Antibody Fv variants against a Sphingomonas DUF3597 domain-containing protein

The starting design is an antibody Fv that sits across a largely helical face of its target, a DUF3597 domain-containing protein from Sphingomonas.

Target sequence: MSNPNSSEDSSFQHDANPRPDAQGQAALLLIESLIHSLIDNGALTKAQAIEAIESASEVKEESASENKESKTVLRRSLALLEQMQISIESKEGRYDTA

Starting design: VH: QVQLQESGPGLVKPSETLSLTCTVSGFSVFYKSGHWVRQAPGKGLEWLGVIDTEENTYYNTPFTSRLTISVDTSKNQFSLKLSSVTAADTAVYYCARSLMYRFDHWGQGTLVTVSS VL: EIVLTQSPDFQSVTPKEKVTITCRASQSVVTFLHWYQQKPDQSPKLLIKHASLLHSGIPSRFSGSGSGTDFTLTINSLEAEDAATYYCQQSRSNPWTFGQGTKLEIK

Predicted structure:
């Protein structure tokens, strides 16, 4: 079996010093882009997007507590969700069209 | 169940240091920013400052020379020290946590009186 | 520093009526504006977050609106338990600031 590209560095990061990998960063950017597009076309309000992010944050805390997830992974995940909320909320002119 | 509880002396003499501790349960100070807010008797709410999850502090401008906020993650506590107090510092002191940039939980508050 | 000015400072109101409280910011806070209720001898309680979102467990007679500099808290069909002081608070910019408060009393 040849070395898969995705496992060379990621095997060290998971437990000791987690950060988003390339796939995670791409997913976050795509989701944020999608949210903005939905707001721009009126399918989603800014308020609904903020509620969705808050719900994800609550679910993450509950699941991490139940599964005894790494404290560092949980803290970073909550910070990323908060950064997304701030980014979406800070944009003007595309909210509350519905 | 998320709870915050302030503790410390209720009476402090002028020119001394006011020292309060916020003990939390139902969450860890490792994940959420801790804030101090005060309310002089009959007056409105005044934000004093914050310690974030990376232990960075930010203080309201009038307090930058007198205020220290610190955290002890092993005890699940954060603390306030306000030096050189006067009668104007008499207030109910609240600890609070923030989540997504608003205060979702508050302590019950503790009255601190500055009197000779 | 962003100054928040509430109106009115005080209002005596009759149960079941609609109550409107305003908060004006000295510069834009976008939607980083939150409303708290404080009953006598109690801590503040979060009511409305991000200008218009109802916090979990808060009755639906409370609503919020606004963006930028002008914000409104509305209580539809006031109840006796709603007698309290109401504060707006902004988190757009440090230092975080509160409005001066609006006291509601029941006739």
């Amino acid at each position: 079996m040849s070395n898969p590209n995705s496992s060379e560095d990621s095997s060290f990061q998971h437990d000791a010093n987690p950060r988003p990998d390339a796939q995670g960063q791409a997913a976050l950017l795509l989701i944020e882009s999608l949210i903005h597009s939905l707001i721009d076309n009126g399918a989603l309000t800014k308020a609904q997007a903020i509620e969705a992010i808050e719900s994800a944050s609550e679910v993450k805390e509950e699941s991490a507590s139940e599964n005894k997830e790494s404290k560092t992974v949980l803290r970073r995940s909550l910070a990323l969700l908060e950064q997304m909320q701030i980014s979406i909320e800070s944009k003007e002119g595309r909210y509350d069209t519905a | 169940q998320v709870q915050l509880q302030e503790s410390g002396p209720g009476l402090v003499k002028p020119s001394e240091t006011l020292s309060l501790t916020c003990t939390v349960s139902g969450f860890s100070v490792f994940y959420k920013s801790g804030h101090w807010v005060r309310q002089a008797p009959g007056k409105g709410l005044e934000w004093l400052g914050v310690i974030d999850t990376e232990e960075n502090t930010y203080y309201n401008t009038p307090f930058t020379s007198r205020l220290t906020i610190s955290v002890d993650t092993s005890k699940n506590q954060f603390s306030l020290k306000l030096s050189s107090v006067t009668a104007a510092d008499t207030a109910v002191y609240y600890c609070a946590r923030s989540l997504m940039y608003r205060f979702d939980h508050w302590g019950q508050g503790t009255l601190v009186t500055v009197s000779s | 520093e962003i100054v928040l000015t509430q109106s009115p400072d005080f209002q005596s109101v009759t149960p079941k009526e609609k109550v409107t409280i305003t908060c004006r910011a000295s510069q834009s806070v976008v939607t980083f504006l939150h409303w708290y209720q404080q009953k006598p001898d109690q801590s503040p309680k979060l009511l409305i977050k991000h200008a218009s979102l109802l916090h979990s467990g808060i009755p639906s007679r409370f609503s919020g609106s606004g963006s930028g500099t002008d914000f409104t808290l509305t209580i539809n069909s006031l109840e006796a338990e709603d007698a309290a002081t109401y504060y707006c608070q902004q988190s757009r910019s440090n230092p975080w600031t509160f409005g001066q408060g609006t006291k509601l009393e029941i006739k």

All structures and binding outcomes here come from computation, not measurement. Residues are numbered sequentially along each chain, without an antibody numbering scheme.

Heavy-chain F30 and Y31 lie against target K71 and R75, with Y31 also covering L74 and L78. Heavy-chain M100 and Y101, in CDR-H3, meet the target around I53, E82, Q85 and I86. Salt bridges join heavy-chain K32 to target E61, and heavy-chain R102 and light-chain K49 to target E54. Light-chain T31, F32 and H50 gather around target E89. Each mutant is built on and compared with the template, the best design so far.

Mutant 1. Heavy-chain Y101T is predicted to make the Fv far inferior to the template at binding the target. The tyrosine, in CDR-H3, rests against target E82 and I86, whereas the threonine mutant cannot be placed on the target reliably. In this loop as it stands, the shorter side chain may give up too much packing. The template is unchanged.

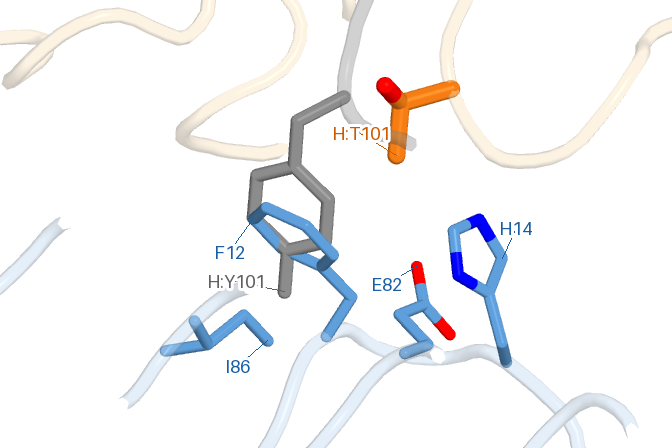
Heavy-chain Y101T, with the old side chain in gray, the new one in orange, and target residues including E82 and I86 in blue. Throughout, dashed lines are the polar contacts of just the one model drawn; the discussion ignores those that don't recur across predictions.

Mutant 2. With heavy-chain L99K in place, predicted binding is much stronger than for the template. The CDR-H3 leucine only grazes target E82, while the lysine forms a salt bridge with target E58. The Fv shifts, and heavy-chain T53 gains packing against target R75. The likely benefit is that a nearly idle position now engages an acidic part of the surface. This mutant becomes the template.

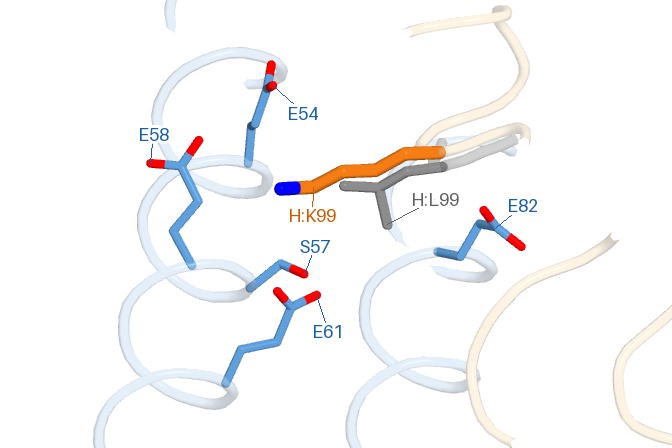
Heavy-chain L99K with target E54, S57, E58, E61 and E82.

Mutant 3. The heavy-chain Y31L/K99Y mutant is expected to bind the target better than the template. In CDR-H1, L31 keeps the tyrosine's contacts with target L74 and R75 but lets go of K71 and L78. Y99 trades the salt bridge to target E58 for packing against S57, L78 and E82 and a hydrogen bond to the L78 backbone. The Fv moves again, and heavy-chain F30 picks up target T72. Coverage of target L78 thus passes from one loop to another, so the substitutions may be complementary, and neither can be credited alone. Both are carried forward.

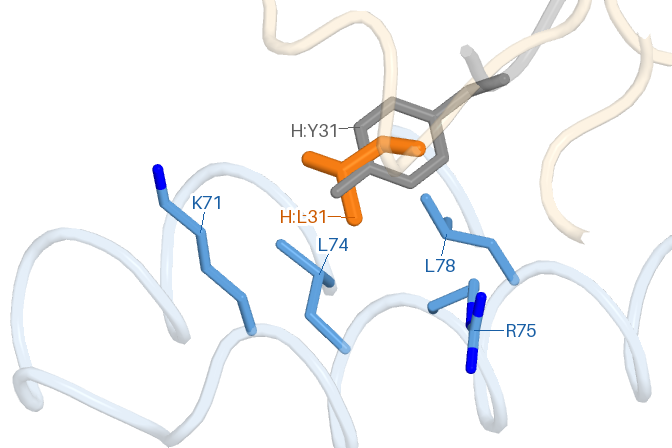
Heavy-chain Y31L with target K71, L74, R75 and L78.

Mutant 4. Introducing light-chain V30Y/S91K sharply lowers predicted affinity. In the template, V30 of CDR-L1 sits against target S90 and E92, and S91 of CDR-L3 has no lasting contact. The mutant yields no trustworthy bound structure. Either larger side chain could crowd this edge of the interface, but their effects cannot be separated. Neither is kept.

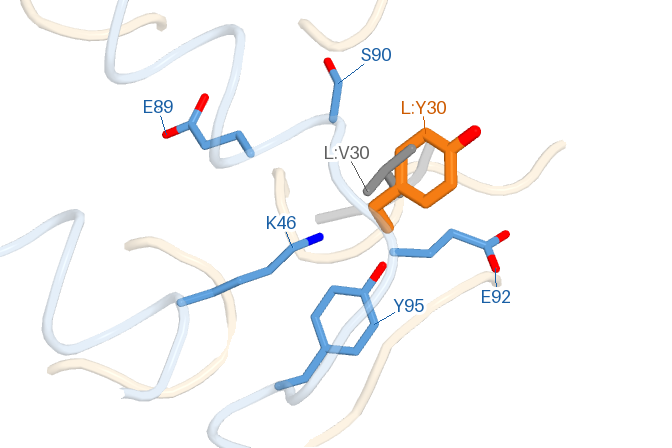
Light-chain V30Y with target E89, S90, E92 and Y95.

Mutant 5. The call for light-chain S28R is that computed binding is flat. The CDR-L1 serine just brushes target E92, and the arginine forms a salt bridge with it. A charge pair on a target loop may gain little more than it costs to shed water and restrain a long side chain. The template keeps its serine.

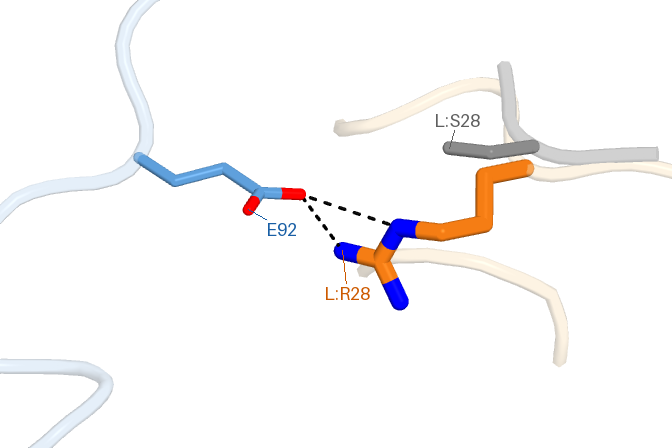
Light-chain S28R with target E92.

Mutant 6. Heavy-chain M100H/light-chain N94H is expected to make the Fv a poorer binder than the template. H100 preserves the methionine's packing with target E54 and Q85 and its backbone hydrogen bond to E82, and adds packing with E82 and hydrogen bonds to S57 and Q85. However, the Fv shifts, and heavy-chain Y99 loses its hold on target L78 and E82. Light-chain position 94, in CDR-L3, has no steady contact in either form. The local gains plausibly fail to repay the neighbour's losses, and the pair is dropped.

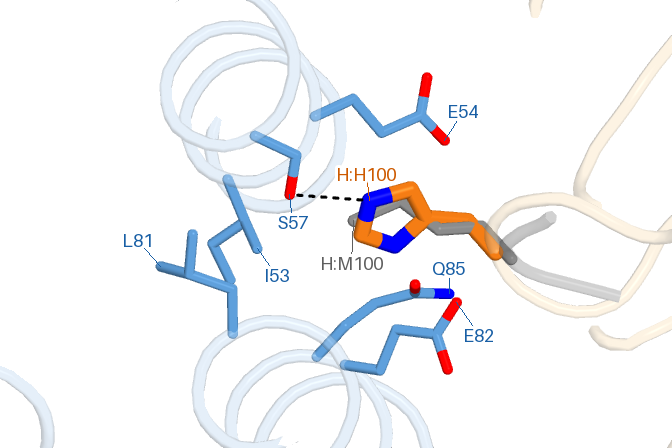
Heavy-chain M100H with target E54, S57, E82 and Q85.

Mutant 7. With heavy-chain Y101R/light-chain F32Y in place, modelled binding is much weaker than for the template. R101 hardly reaches target E82 and I86, where the tyrosine packs, and forms no salt bridge with the glutamate. In CDR-L1, Y32 retains target E89 but loses S90. Light-chain V30 also parts from target E92, and light-chain R92 loses its hydrogen bond to S90, although heavy-chain M100 gains packing with target E82. The interface appears to loosen on both chains, and either substitution could be responsible. The template stands.

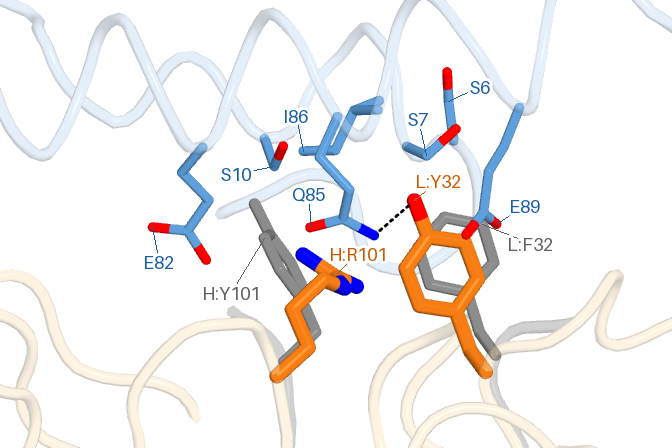
Light-chain F32Y and heavy-chain Y101R with target E82, Q85, I86 and E89.

Mutant 8. For the heavy-chain L31Q/Y58I mutant, the prediction is far worse binding. The template's L31 lies against target L74 and R75, while Y58 in CDR-H2 has no regular partner on the target. No dependable complex emerges for the mutant. A polar amide may be a poor match for a leucine and the aliphatic stem of an arginine, though an indirect effect of Y58I remains possible. Both are discarded.

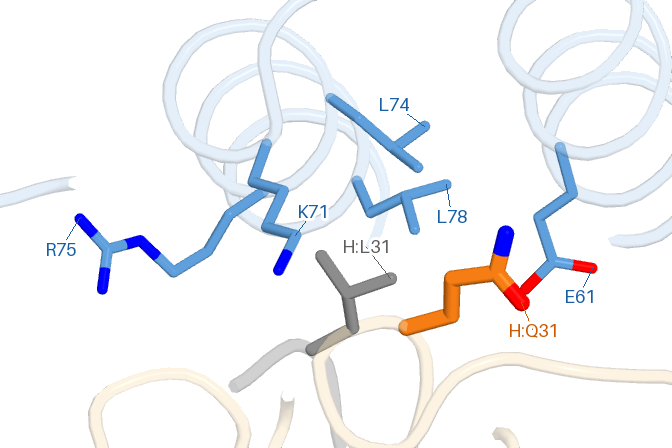
Heavy-chain L31Q with target K71, L74, R75 and L78.

Mutant 9. Introducing heavy-chain Y58N/light-chain V30L leaves predicted affinity about where it is. Heavy-chain position 58 still makes no steady contact. Light-chain L30 touches target S90 as the valine does but loses E92, and the hydrogen bond from light-chain R92 to target S90 disappears. Those contacts seem to contribute little here. The template is retained.

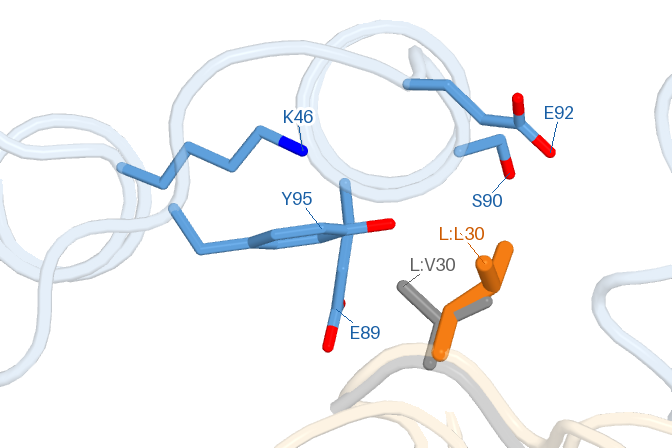
Light-chain V30L with target E89, S90, E92 and Y95.

Mutant 10. Heavy-chain Y58W/Y101F puts the Fv on par with the template in predicted binding. W58 finds no stable contact, and F101 rests on target E82 and I86 just as the tyrosine does. This suggests that the ring supplies that packing and the tyrosine hydroxyl is dispensable. Neither substitution is adopted.

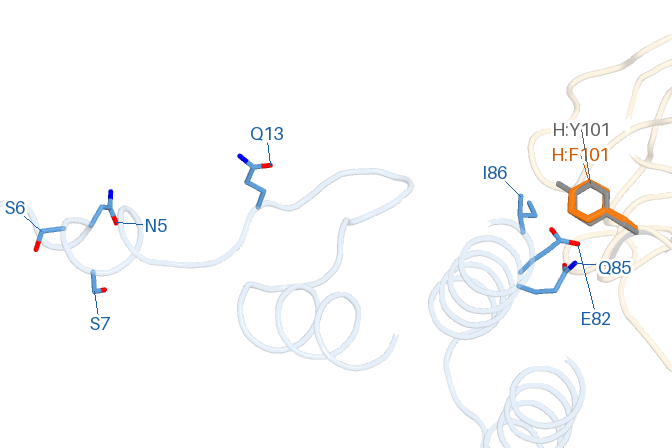
Heavy-chain Y101F with target E82, Q85, I86 and E89.

Mutant 11. With heavy-chain S98G/light-chain N94D in place, binding is predicted to be far weaker than for the template. Neither original residue holds the target steadily, and the mutant's placement is uncertain, so contacts do not explain the result. Glycine might make CDR-H3 too flexible, or an aspartate in CDR-L3 might be unwelcome near an acidic target. The pair is set aside.

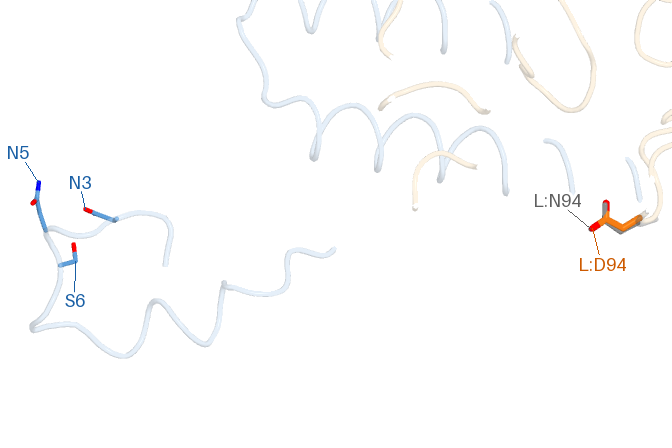
Light-chain N94D with target N3, N5 and S6.

Mutant 12. The light-chain R92D mutant is computed to bind much worse than the template. The CDR-L3 arginine hydrogen-bonds to target S90, and with aspartate the Fv has no well-defined position on the target. Mutant 9 loses that bond without evident cost, so charge reversal is the likelier cause, given that target S90 lies between E89 and E92. The arginine stays.

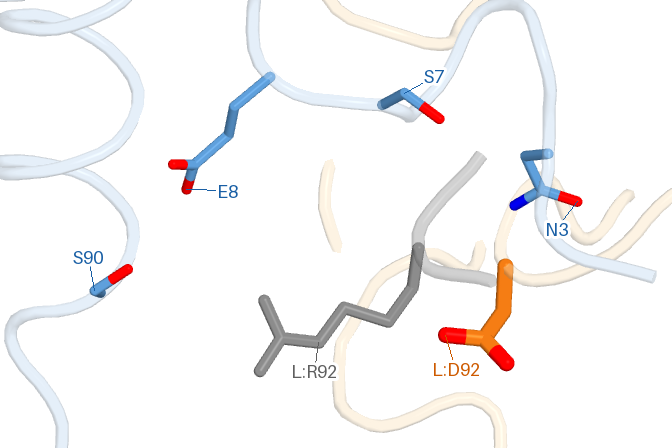
Light-chain R92D with target N3, S7, E8 and S90.

Mutant 13. Introducing heavy-chain F30G/M100F greatly reduces expected affinity. F30 in CDR-H1 spreads over target K71, T72 and R75, while glycine retains only a faint contact with R75. F100 keeps the methionine's contacts and adds packing with target I53, S57 and E82. Heavy-chain S28 gains a hydrogen bond to target K71, but heavy-chain T53 loses its backbone bond to target R75, and light-chain V30 leaves target E92. Removal of the F30 ring is a plausible cause, though it is not tested alone. The template is unchanged.

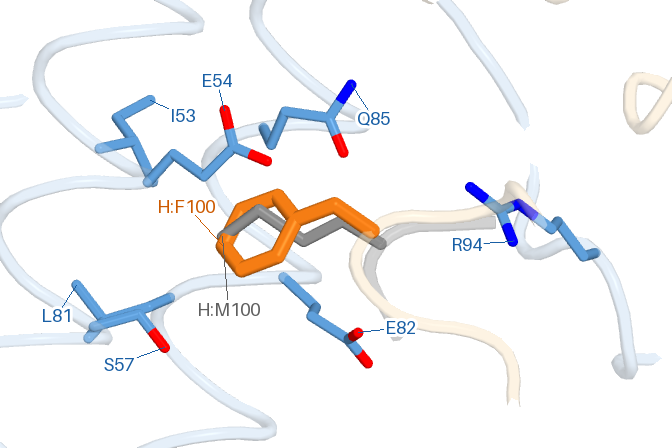
Heavy-chain M100F with target I53, E54, S57, E82 and Q85.

Mutant 14. Heavy-chain Y101T/light-chain K49R is predicted to make the Fv superior to the template. T101 still touches target I86, and in place of ring packing with E82 it makes a backbone hydrogen bond to that residue and a hydrogen bond to Q85. R49, in the light-chain framework, keeps the salt bridge to target E54 and also packs against it. Heavy-chain M100 gains target L81, and heavy-chain R102 adds packing with target E54. Y101T fares very poorly in mutant 1, so its effect appears to depend on its surroundings, which now include heavy-chain L31 and Y99 as well as light-chain R49. Both substitutions enter the template.

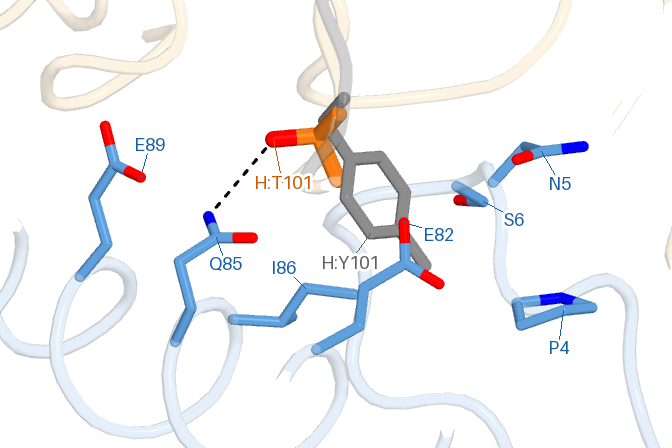
Heavy-chain Y101T with target E82, Q85, I86 and E89.

Mutant 15. For heavy-chain N56H/light-chain R49K, the call is that predicted binding is level with the template. Heavy-chain position 56, in CDR-H2, has no persistent contact before or after. The restored lysine keeps the salt bridge to target E54 but not the arginine's packing, and the contacts just gained by heavy-chain M100 and R102 vanish. Unless N56H compensates indirectly, that packing matters little, which points to T101 in its new setting as the main source of the gain in mutant 14. The template stands.

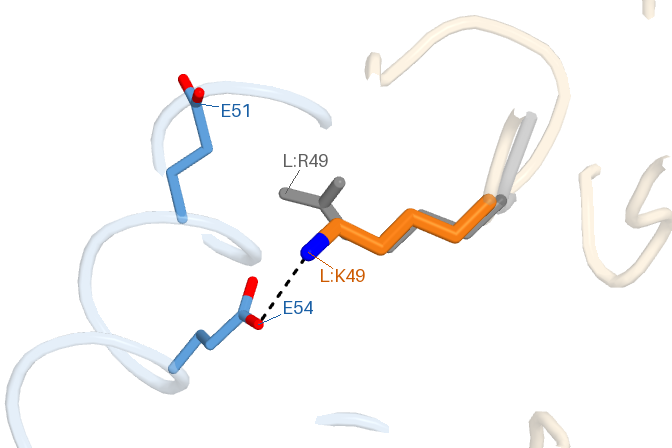
Light-chain R49K with target E51 and E54.

The best design overall is mutant 14, which carries heavy-chain Y31L/L99Y/Y101T and light-chain K49R. It is predicted to bind far better than the starting design, and its interface is modelled with confidence.

Final design: VH: QVQLQESGPGLVKPSETLSLTCTVSGFSVFLKSGHWVRQAPGKGLEWLGVIDTEENTYYNTPFTSRLTISVDTSKNQFSLKLSSVTAADTAVYYCARSYMTRFDHWGQGTLVTVSS VL: EIVLTQSPDFQSVTPKEKVTITCRASQSVVTFLHWYQQKPDQSPKLLIRHASLLHSGIPSRFSGSGSGTDFTLTINSLEAEDAATYYCQQSRSNPWTFGQGTKLEIK

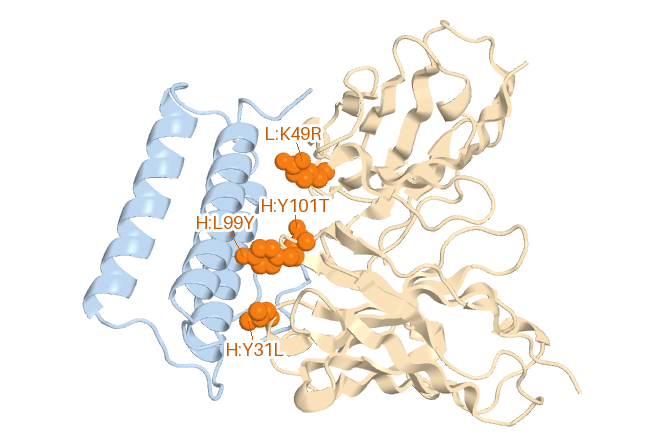
The whole final complex, with the target in pale blue, the binder in pale orange and the side chains that differ from the start as orange spheres.

Against this target, the predictions favor hydrophobic cover for the helix from K71 to L78, supplied by a ring at heavy-chain 30 and leucine at heavy-chain 31. They favor a side chain at heavy-chain 99 that reaches the target, either lysine pairing with E58 or, better still when combined with heavy-chain L31, tyrosine lying across S57, L78 and E82. Methionine remains the choice at heavy-chain 100, since histidine and phenylalanine add local contacts but appear only in poorer mutants. Heavy-chain 101 takes tyrosine or phenylalanine against target E82 and I86, with threonine favored only in the background containing heavy-chain L31 and Y99.

Around the target's glutamates, the favored designs keep basic or hydrogen-bonding partners: heavy-chain K32 for E61, heavy-chain R102 and either lysine or arginine at light-chain 49 for E54, and light-chain T31 and H50 for E89, with light-chain F32 packed alongside. Light-chain 30 accepts valine or leucine, and an added salt bridge from light-chain 28 brings no clear gain.

The clearest thing to avoid is aspartate at light-chain 92. On the weaker evidence of paired substitutions, the predictions also disfavor glycine at heavy-chain 30 or 98, glutamine at heavy-chain 31, arginine at heavy-chain 101, and light-chain V30Y, F32Y, S91K and N94D. New contacts appear to help most when the hold on the target helix from K71 to I86 stays intact.